The target was an S1 motif domain-containing protein from Actinomycetes, possibly a single domain of it.

Target sequence: MEPQARVRYEVVRCSVYGHAPYGLLIESEDGERGFVDSSYITDNPGEPWPAVGQQLRCVVLCYTGDGRLCAAAIPLYVEMVAAADDPAAAADQWGSLTGRGRQHD

The site was a mostly helical surface, and the binder was a nanobody.

Starting sequence: QVQLQESGGGLVQPGGSLRLSCAASGFTFSIILERWYRQAPGEEREFVAFIIIRYGATNYADSVKGRFTISRDNGKNTLYLQMNSLKPEDTAVYFCVAVDTYSNESWGQGTQVTVSS

Structure prediction before any mutation:
């Protein structure tokens, strides 16, 4: 049985297996590889990125054209989306509160 | 390293009200968000509401909107849930949860709320 692709705003546990100039290289608990763009790693610009080997709760944003998982790891974003009945509304609320608006379109 | 203690649960008739409290102690300075969850027997835990400590902004499950109000006394590190117009389907163990800047969760022990005629 093949695993189904994850949907936008699904929460997934991941581990960091590397750092790249553009962000974190992650592997999901189901073995899917992907990344967290640098803009979705932290709310605090001076904060060090999660270390290689660190476990994260991430929120699915999309898949790239070549099938890689694209996710967000900002703690407040993740916890707001994970807690909400309407994840899209929670993501919008996060954008309004932080002044960052939607990152993708 | 954050300890949570819920109180205020009990037995109430339909249409009644209860106020739950959750006192936080320990290393509370890194908490960014607090939540209420509930769990009825044989069911999975269900989101009820959250509050964002920095901004005071709140969010509610559709099933409780207009009836429940989450709030926080930051000076006392105490989270509240005011529950009005209670229904039998609100019967559950209610848990408070604190989430820190690293997404670590601390859970309380739970407090039972029973709504029956």

Target P75, L76, M80, A83, A84 and L97 offered a nonpolar patch, covered by binder I32 and L33 (CDR1), F47 (framework), and F50, I52, Y55 and A57 (CDR2). The target's acidic E79 met binder R35 and CDR3, while its Q93 hydrogen-bonded to the CDR2 backbone. All structures, and all verdicts on whether binding rose, fell or held, were computed rather than measured. The starting nanobody served as the first lead.

## Design 1

T58->F in CDR2 and Y102->R in CDR3 ranked worse than the start. T58 had bonded to target Q93 through its backbone, and Y102 had only grazed target E47. The variant could not be placed reliably, so its contacts offered no explanation.

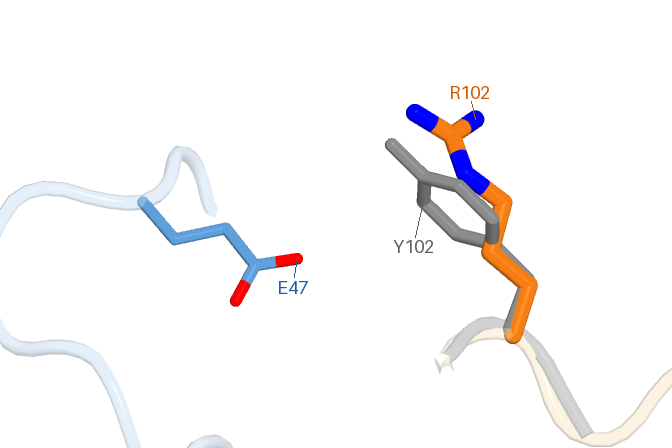
Y102->R near target E47, overlaid on the earlier pose, with the old side chain gray, the new one orange and target residues blue. Here and below, any dashes link polar atoms that lie close in one sampled model; the text follows the consensus of the predictions, so the two can differ.

## Design 2

With F50->V and N59->Q in CDR2, computed binding went down sharply. F50 had rested on target M80 and A83, while N59 had brushed target A84 and Q93. No dependable pose emerged, but valine was plausibly too small to cover the ring's footprint.

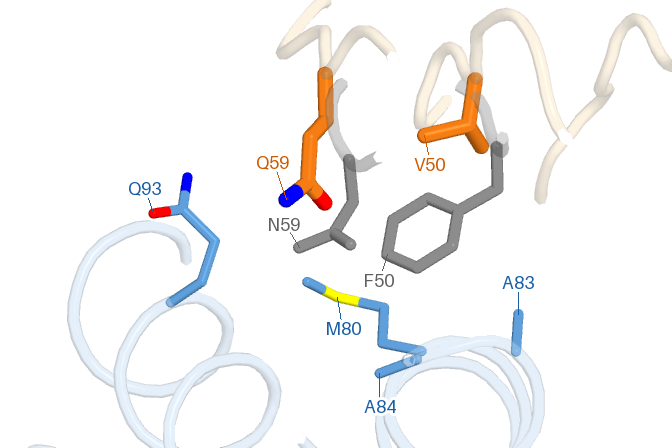
F50->V and N59->Q with target M80, A83, A84 and Q93.

## Design 3

The CDR3 pair Y102->R and S103->A ranked far worse. Alanine removed the hydroxyl that had bonded to target E79, and arginine again replaced the tyrosine near target E47. The new arrangement was uncertain, and either change could have contributed.

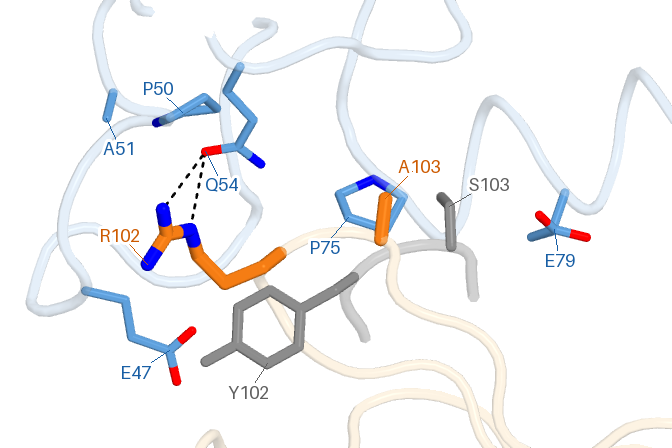
S103->A and Y102->R with target residues including E47, P75 and E79.

## Design 4

I32->W in CDR1 and F50->Y in CDR2 sent computed binding far down. I32 had lain against target P75 and L76, and F50 against target M80 and A83. Extra bulk or a buried hydroxyl may have fitted poorly, though no trustworthy pose showed this.

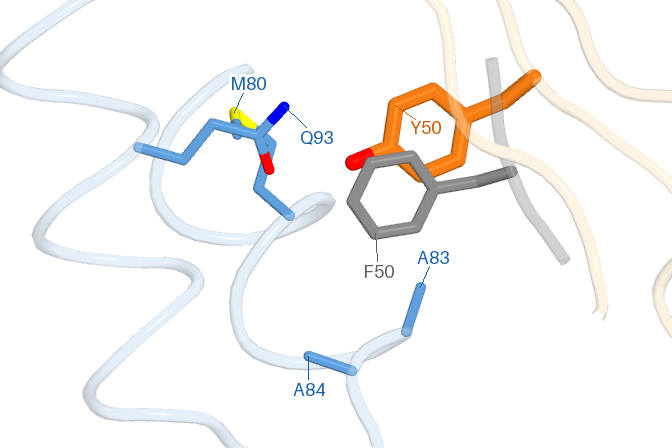
F50->Y with target M80, A83, A84 and Q93.

## Design 5

Combining Y55->I and N59->E in CDR2 gave a far worse ranking. The ring that had touched target L97 was gone, and a charge replaced the amide near target A84 and Q93. With the binder's placement unresolved, the two effects remained guesses.

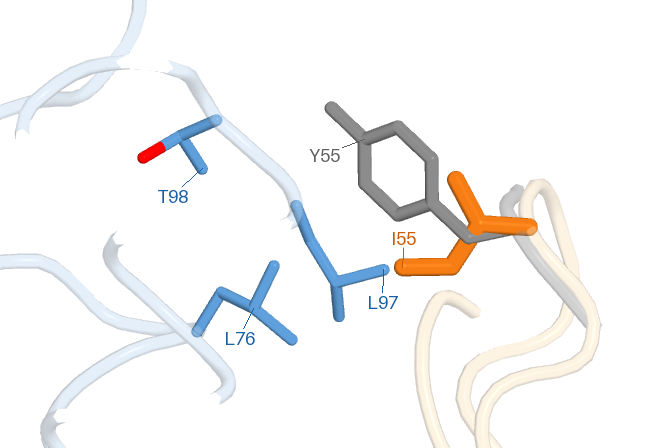
Y55->I overlaid on the earlier pose, with target L76, L97 and T98.

## Design 6

Computed binding went down with I32->G in CDR1 and T101->V in CDR3. T101 had scarcely reached target P75, whereas I32 had covered both P75 and L76. Losing that side chain seemed the likelier cost, although the new contacts could not be established.

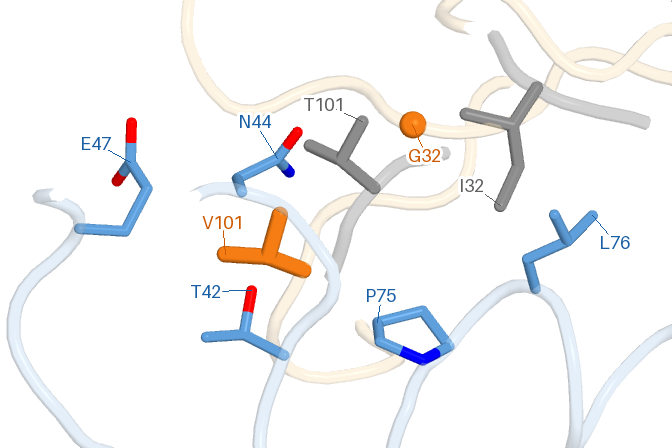
T101->V and I32->G with target T42, N44, E47, P75 and L76.

## Design 7

F50->N and A57->W, both in CDR2, ranked far worse. A small polar group replaced the ring on target M80 and A83, and a large ring replaced the methyl on target L97. Either might have spoiled the fit; the model settled on no clear pose.

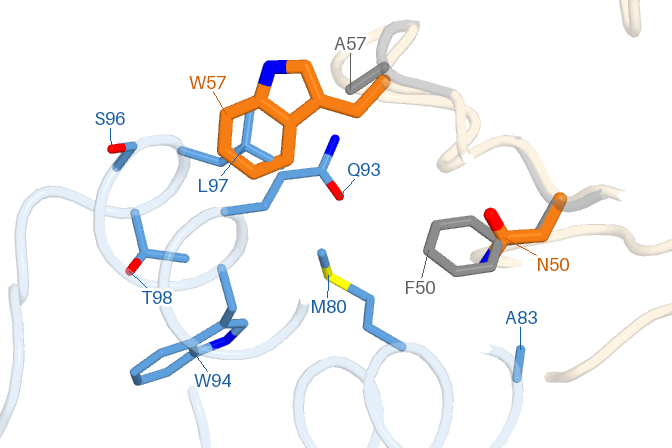
A57->W and F50->N overlaid on the earlier pose, with target residues including M80, A83 and L97.

## Design 8

After L33->E in CDR1 and Y55->F in CDR2, computed binding fell steeply. L33 had leaned on target E79 and M80, so glutamate there risked repulsion from E79. Y55, on target L97, lost only its hydroxyl. There was no reliable structure to test either explanation.

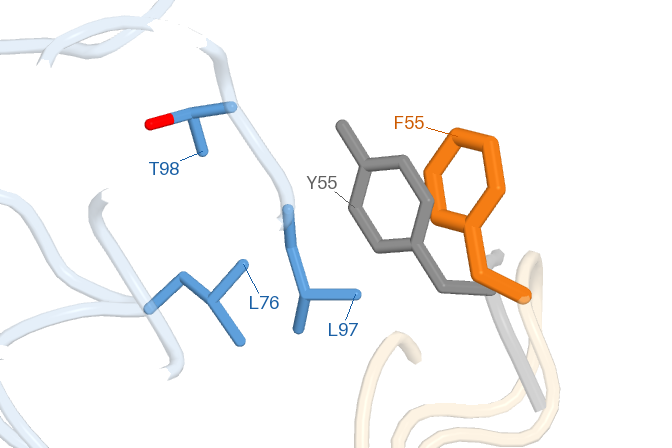
Y55->F overlaid on the earlier pose, with target L76, L97 and T98.

## Design 9

L33->F and Y55->W ranked far worse as well. Both enlarged side chains already in contact, the first with target E79 and M80, the second with target L97. Crowding was a possible cause, but the predicted complex was too uncertain to tell.

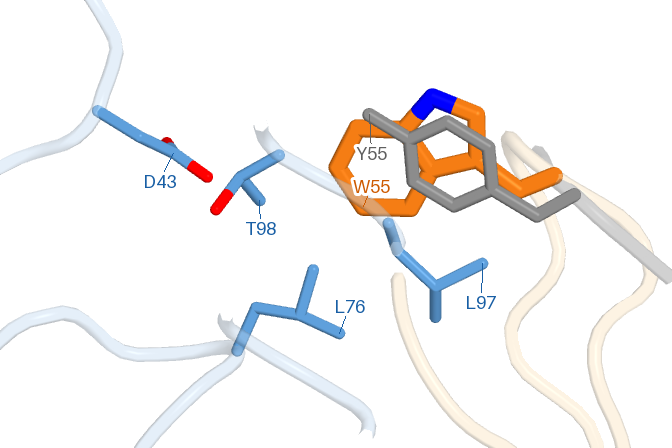
Y55->W with target D43, L76, L97 and T98.

## Design 10

I32->L in CDR1 and I52->L in CDR2 brought a large drop in computed binding. The isoleucines had together covered target P75, L76 and M80, and the variant lacked a credible pose. Since leucine and isoleucine are isomers, shape apparently mattered at one or both positions.

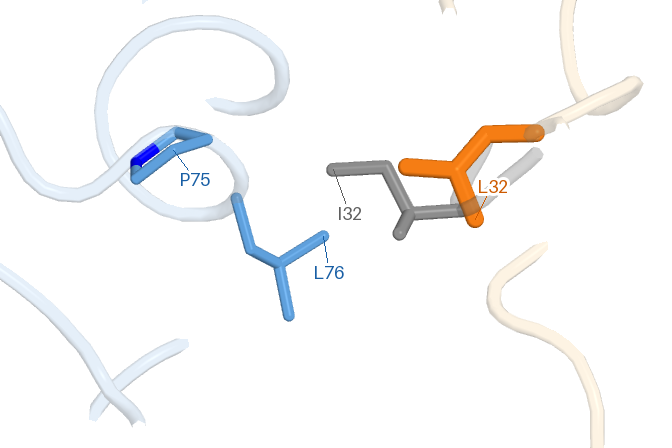
I32->L overlaid on the earlier pose, with target P75 and L76.

## Design 11

I52->V in CDR2 and V99->T in CDR3 ranked better, and this design became the current lead. V52 still contacted target L76 and M80, keeping isoleucine's beta branch with one carbon fewer. T99 stayed against target E79, where a polar side chain may have been more suitable.

Elsewhere, binder L33 lost target M80, and binder R35 lost both its salt bridge to target E79 and its contact with A83. The contacts alone therefore did not explain the gain.

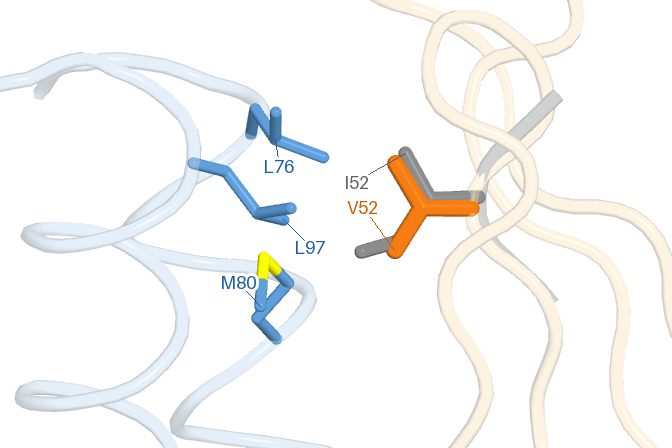
I52->V with target L76, M80 and L97.

## Design 12

Computed binding went up with I32->L and E34->M in CDR1, and both joined the current lead. L32 kept target P75 and L76, and binder L33 regained target M80. Position 34 had no stable target contact before or after, so any effect there was presumably indirect. Leucine's acceptance at 32 hinted that I52->L had been the trouble in design 10, though the backgrounds differed.

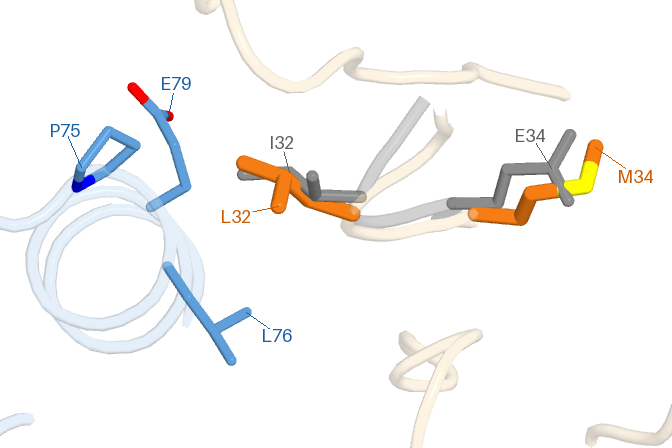
I32->L and E34->M with target P75, L76 and E79.

## Design 13

L32->M and Y55->L ranked far worse than the current lead. M32 held target P75 and L76 and also reached E79. However, Y55 had by now spanned target L76, L97 and T98, and leucine retained only L97. Binder L33 also lost target M80, and binder F50 lost target A84. This thinner coverage probably outweighed the added contact.

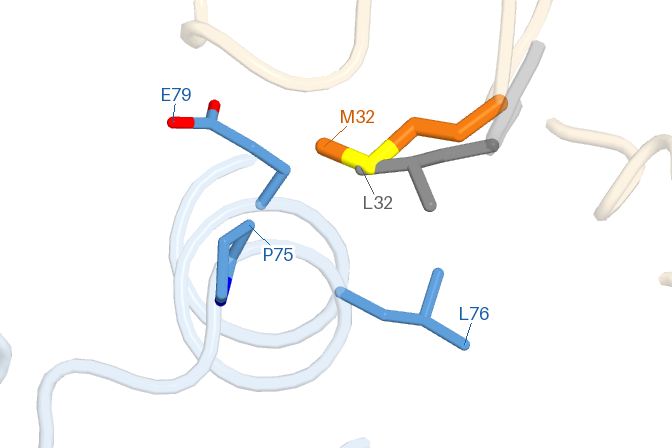
L32->M with target P75, L76 and E79.

## Design 14

With L32->K and A57->T, computed binding went far down. Lysine brought a charge to the position on target P75 and L76, and threonine added bulk and polarity where alanine had met target L97. Both seemed ill suited to nonpolar partners, but the new geometry was undetermined.

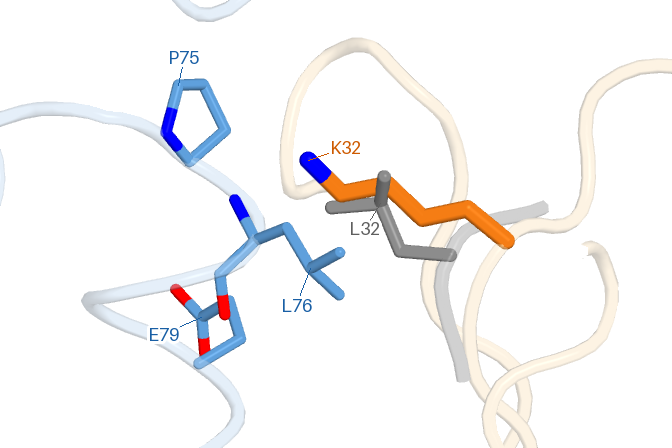
L32->K overlaid on the earlier pose, with target P75, L76 and E79.

## Design 15

T58->P in CDR2 and T99->E in CDR3 produced a far worse ranking. T58 had made the backbone bond to target Q93, and T99 had sat against target E79. No convincing pose was found, but repulsion between the two glutamates was a natural suspect.

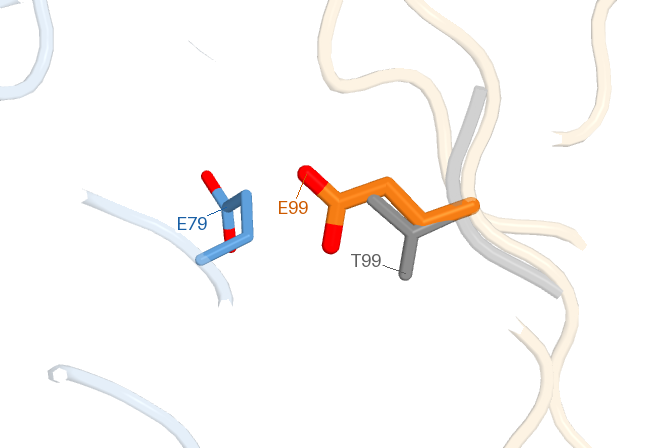
T99->E overlaid on the earlier pose, with target E79.

## Design 16

The reversion V52->I, together with N104->R in CDR3, lowered computed binding. Position 52 touched target L76 and M80 either way, and neither residue at 104 engaged the target steadily. The result fitted a preference for valine at 52, but the contacts gave no reason and arginine could have been responsible.

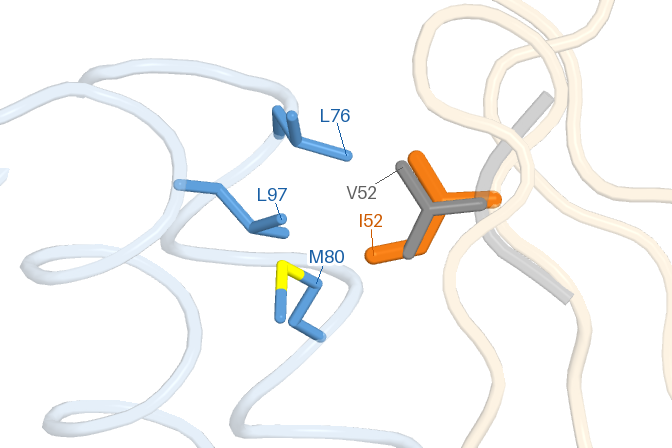
V52->I with target L76, M80 and L97.

## Design 17

T58->P and T99->N ranked better, and both were kept. N99 stayed against target E79 and added a hydrogen bond to it. P58 preserved the backbone bond to target Q93, presumably through its carbonyl, since proline has no backbone NH. Binder R35 regained target A83 and binder V52 reached target L97, while binder Y55 lost target L76 and binder S103 lost its bond to E79.

This design differed from design 15 only at position 99, so the neutral amide was clearly favored over glutamate there. Whether proline helped or was merely tolerated remained open.

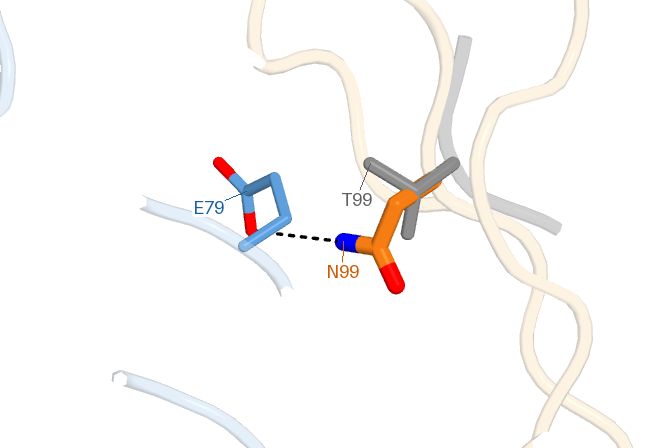
T99->N with target E79.

## The final design

Design 17 was the best overall, ranking far better than the start with a confidently predicted interface. It carried I32->L, E34->M, I52->V, T58->P and V99->N.

Final sequence: QVQLQESGGGLVQPGGSLRLSCAASGFTFSILLMRWYRQAPGEEREFVAFIVIRYGAPNYADSVKGRFTISRDNGKNTLYLQMNSLKPEDTAVYFCVANDTYSNESWGQGTQVTVSS

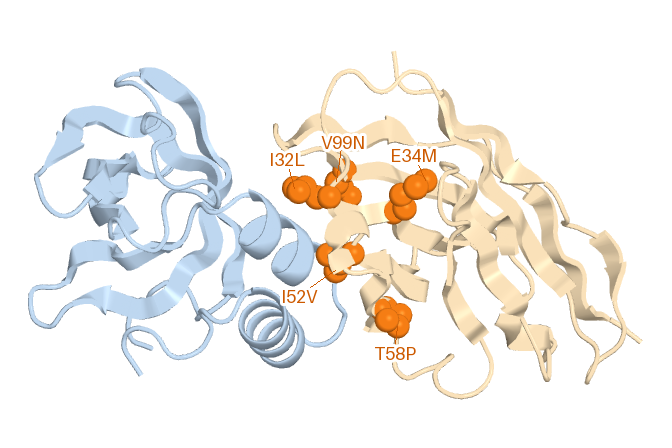
The whole final complex, with the target pale blue, the binder pale orange and side chains that differ from the start as orange spheres.

The predictions favored closely fitted nonpolar side chains over the target's helical patch. Binder L32 covered target P75 and L76, binder L33 lay on target E79 and M80, and the small, branched V52 bridged target L76, M80 and L97. The binder's aromatic F47 and F50 covered target A83 and A84, while its Y55 and small A57 met target L97. Because changes came in pairs, most preferences at single positions were inferences.

At the polar spots, the predictions favored neutral hydrogen-bonding partners: binder N99 for target E79, and binder N59 and the backbone at 58 for target Q93. A salt bridge to E79 was not required. The changes to avoid, judging by the designs that ranked worse, were acids at binder 33 or 99 beside target E79, glycine, lysine or tryptophan at 32, extra bulk at 33 or 57, and replacement of F50 or Y55, even by another aromatic residue.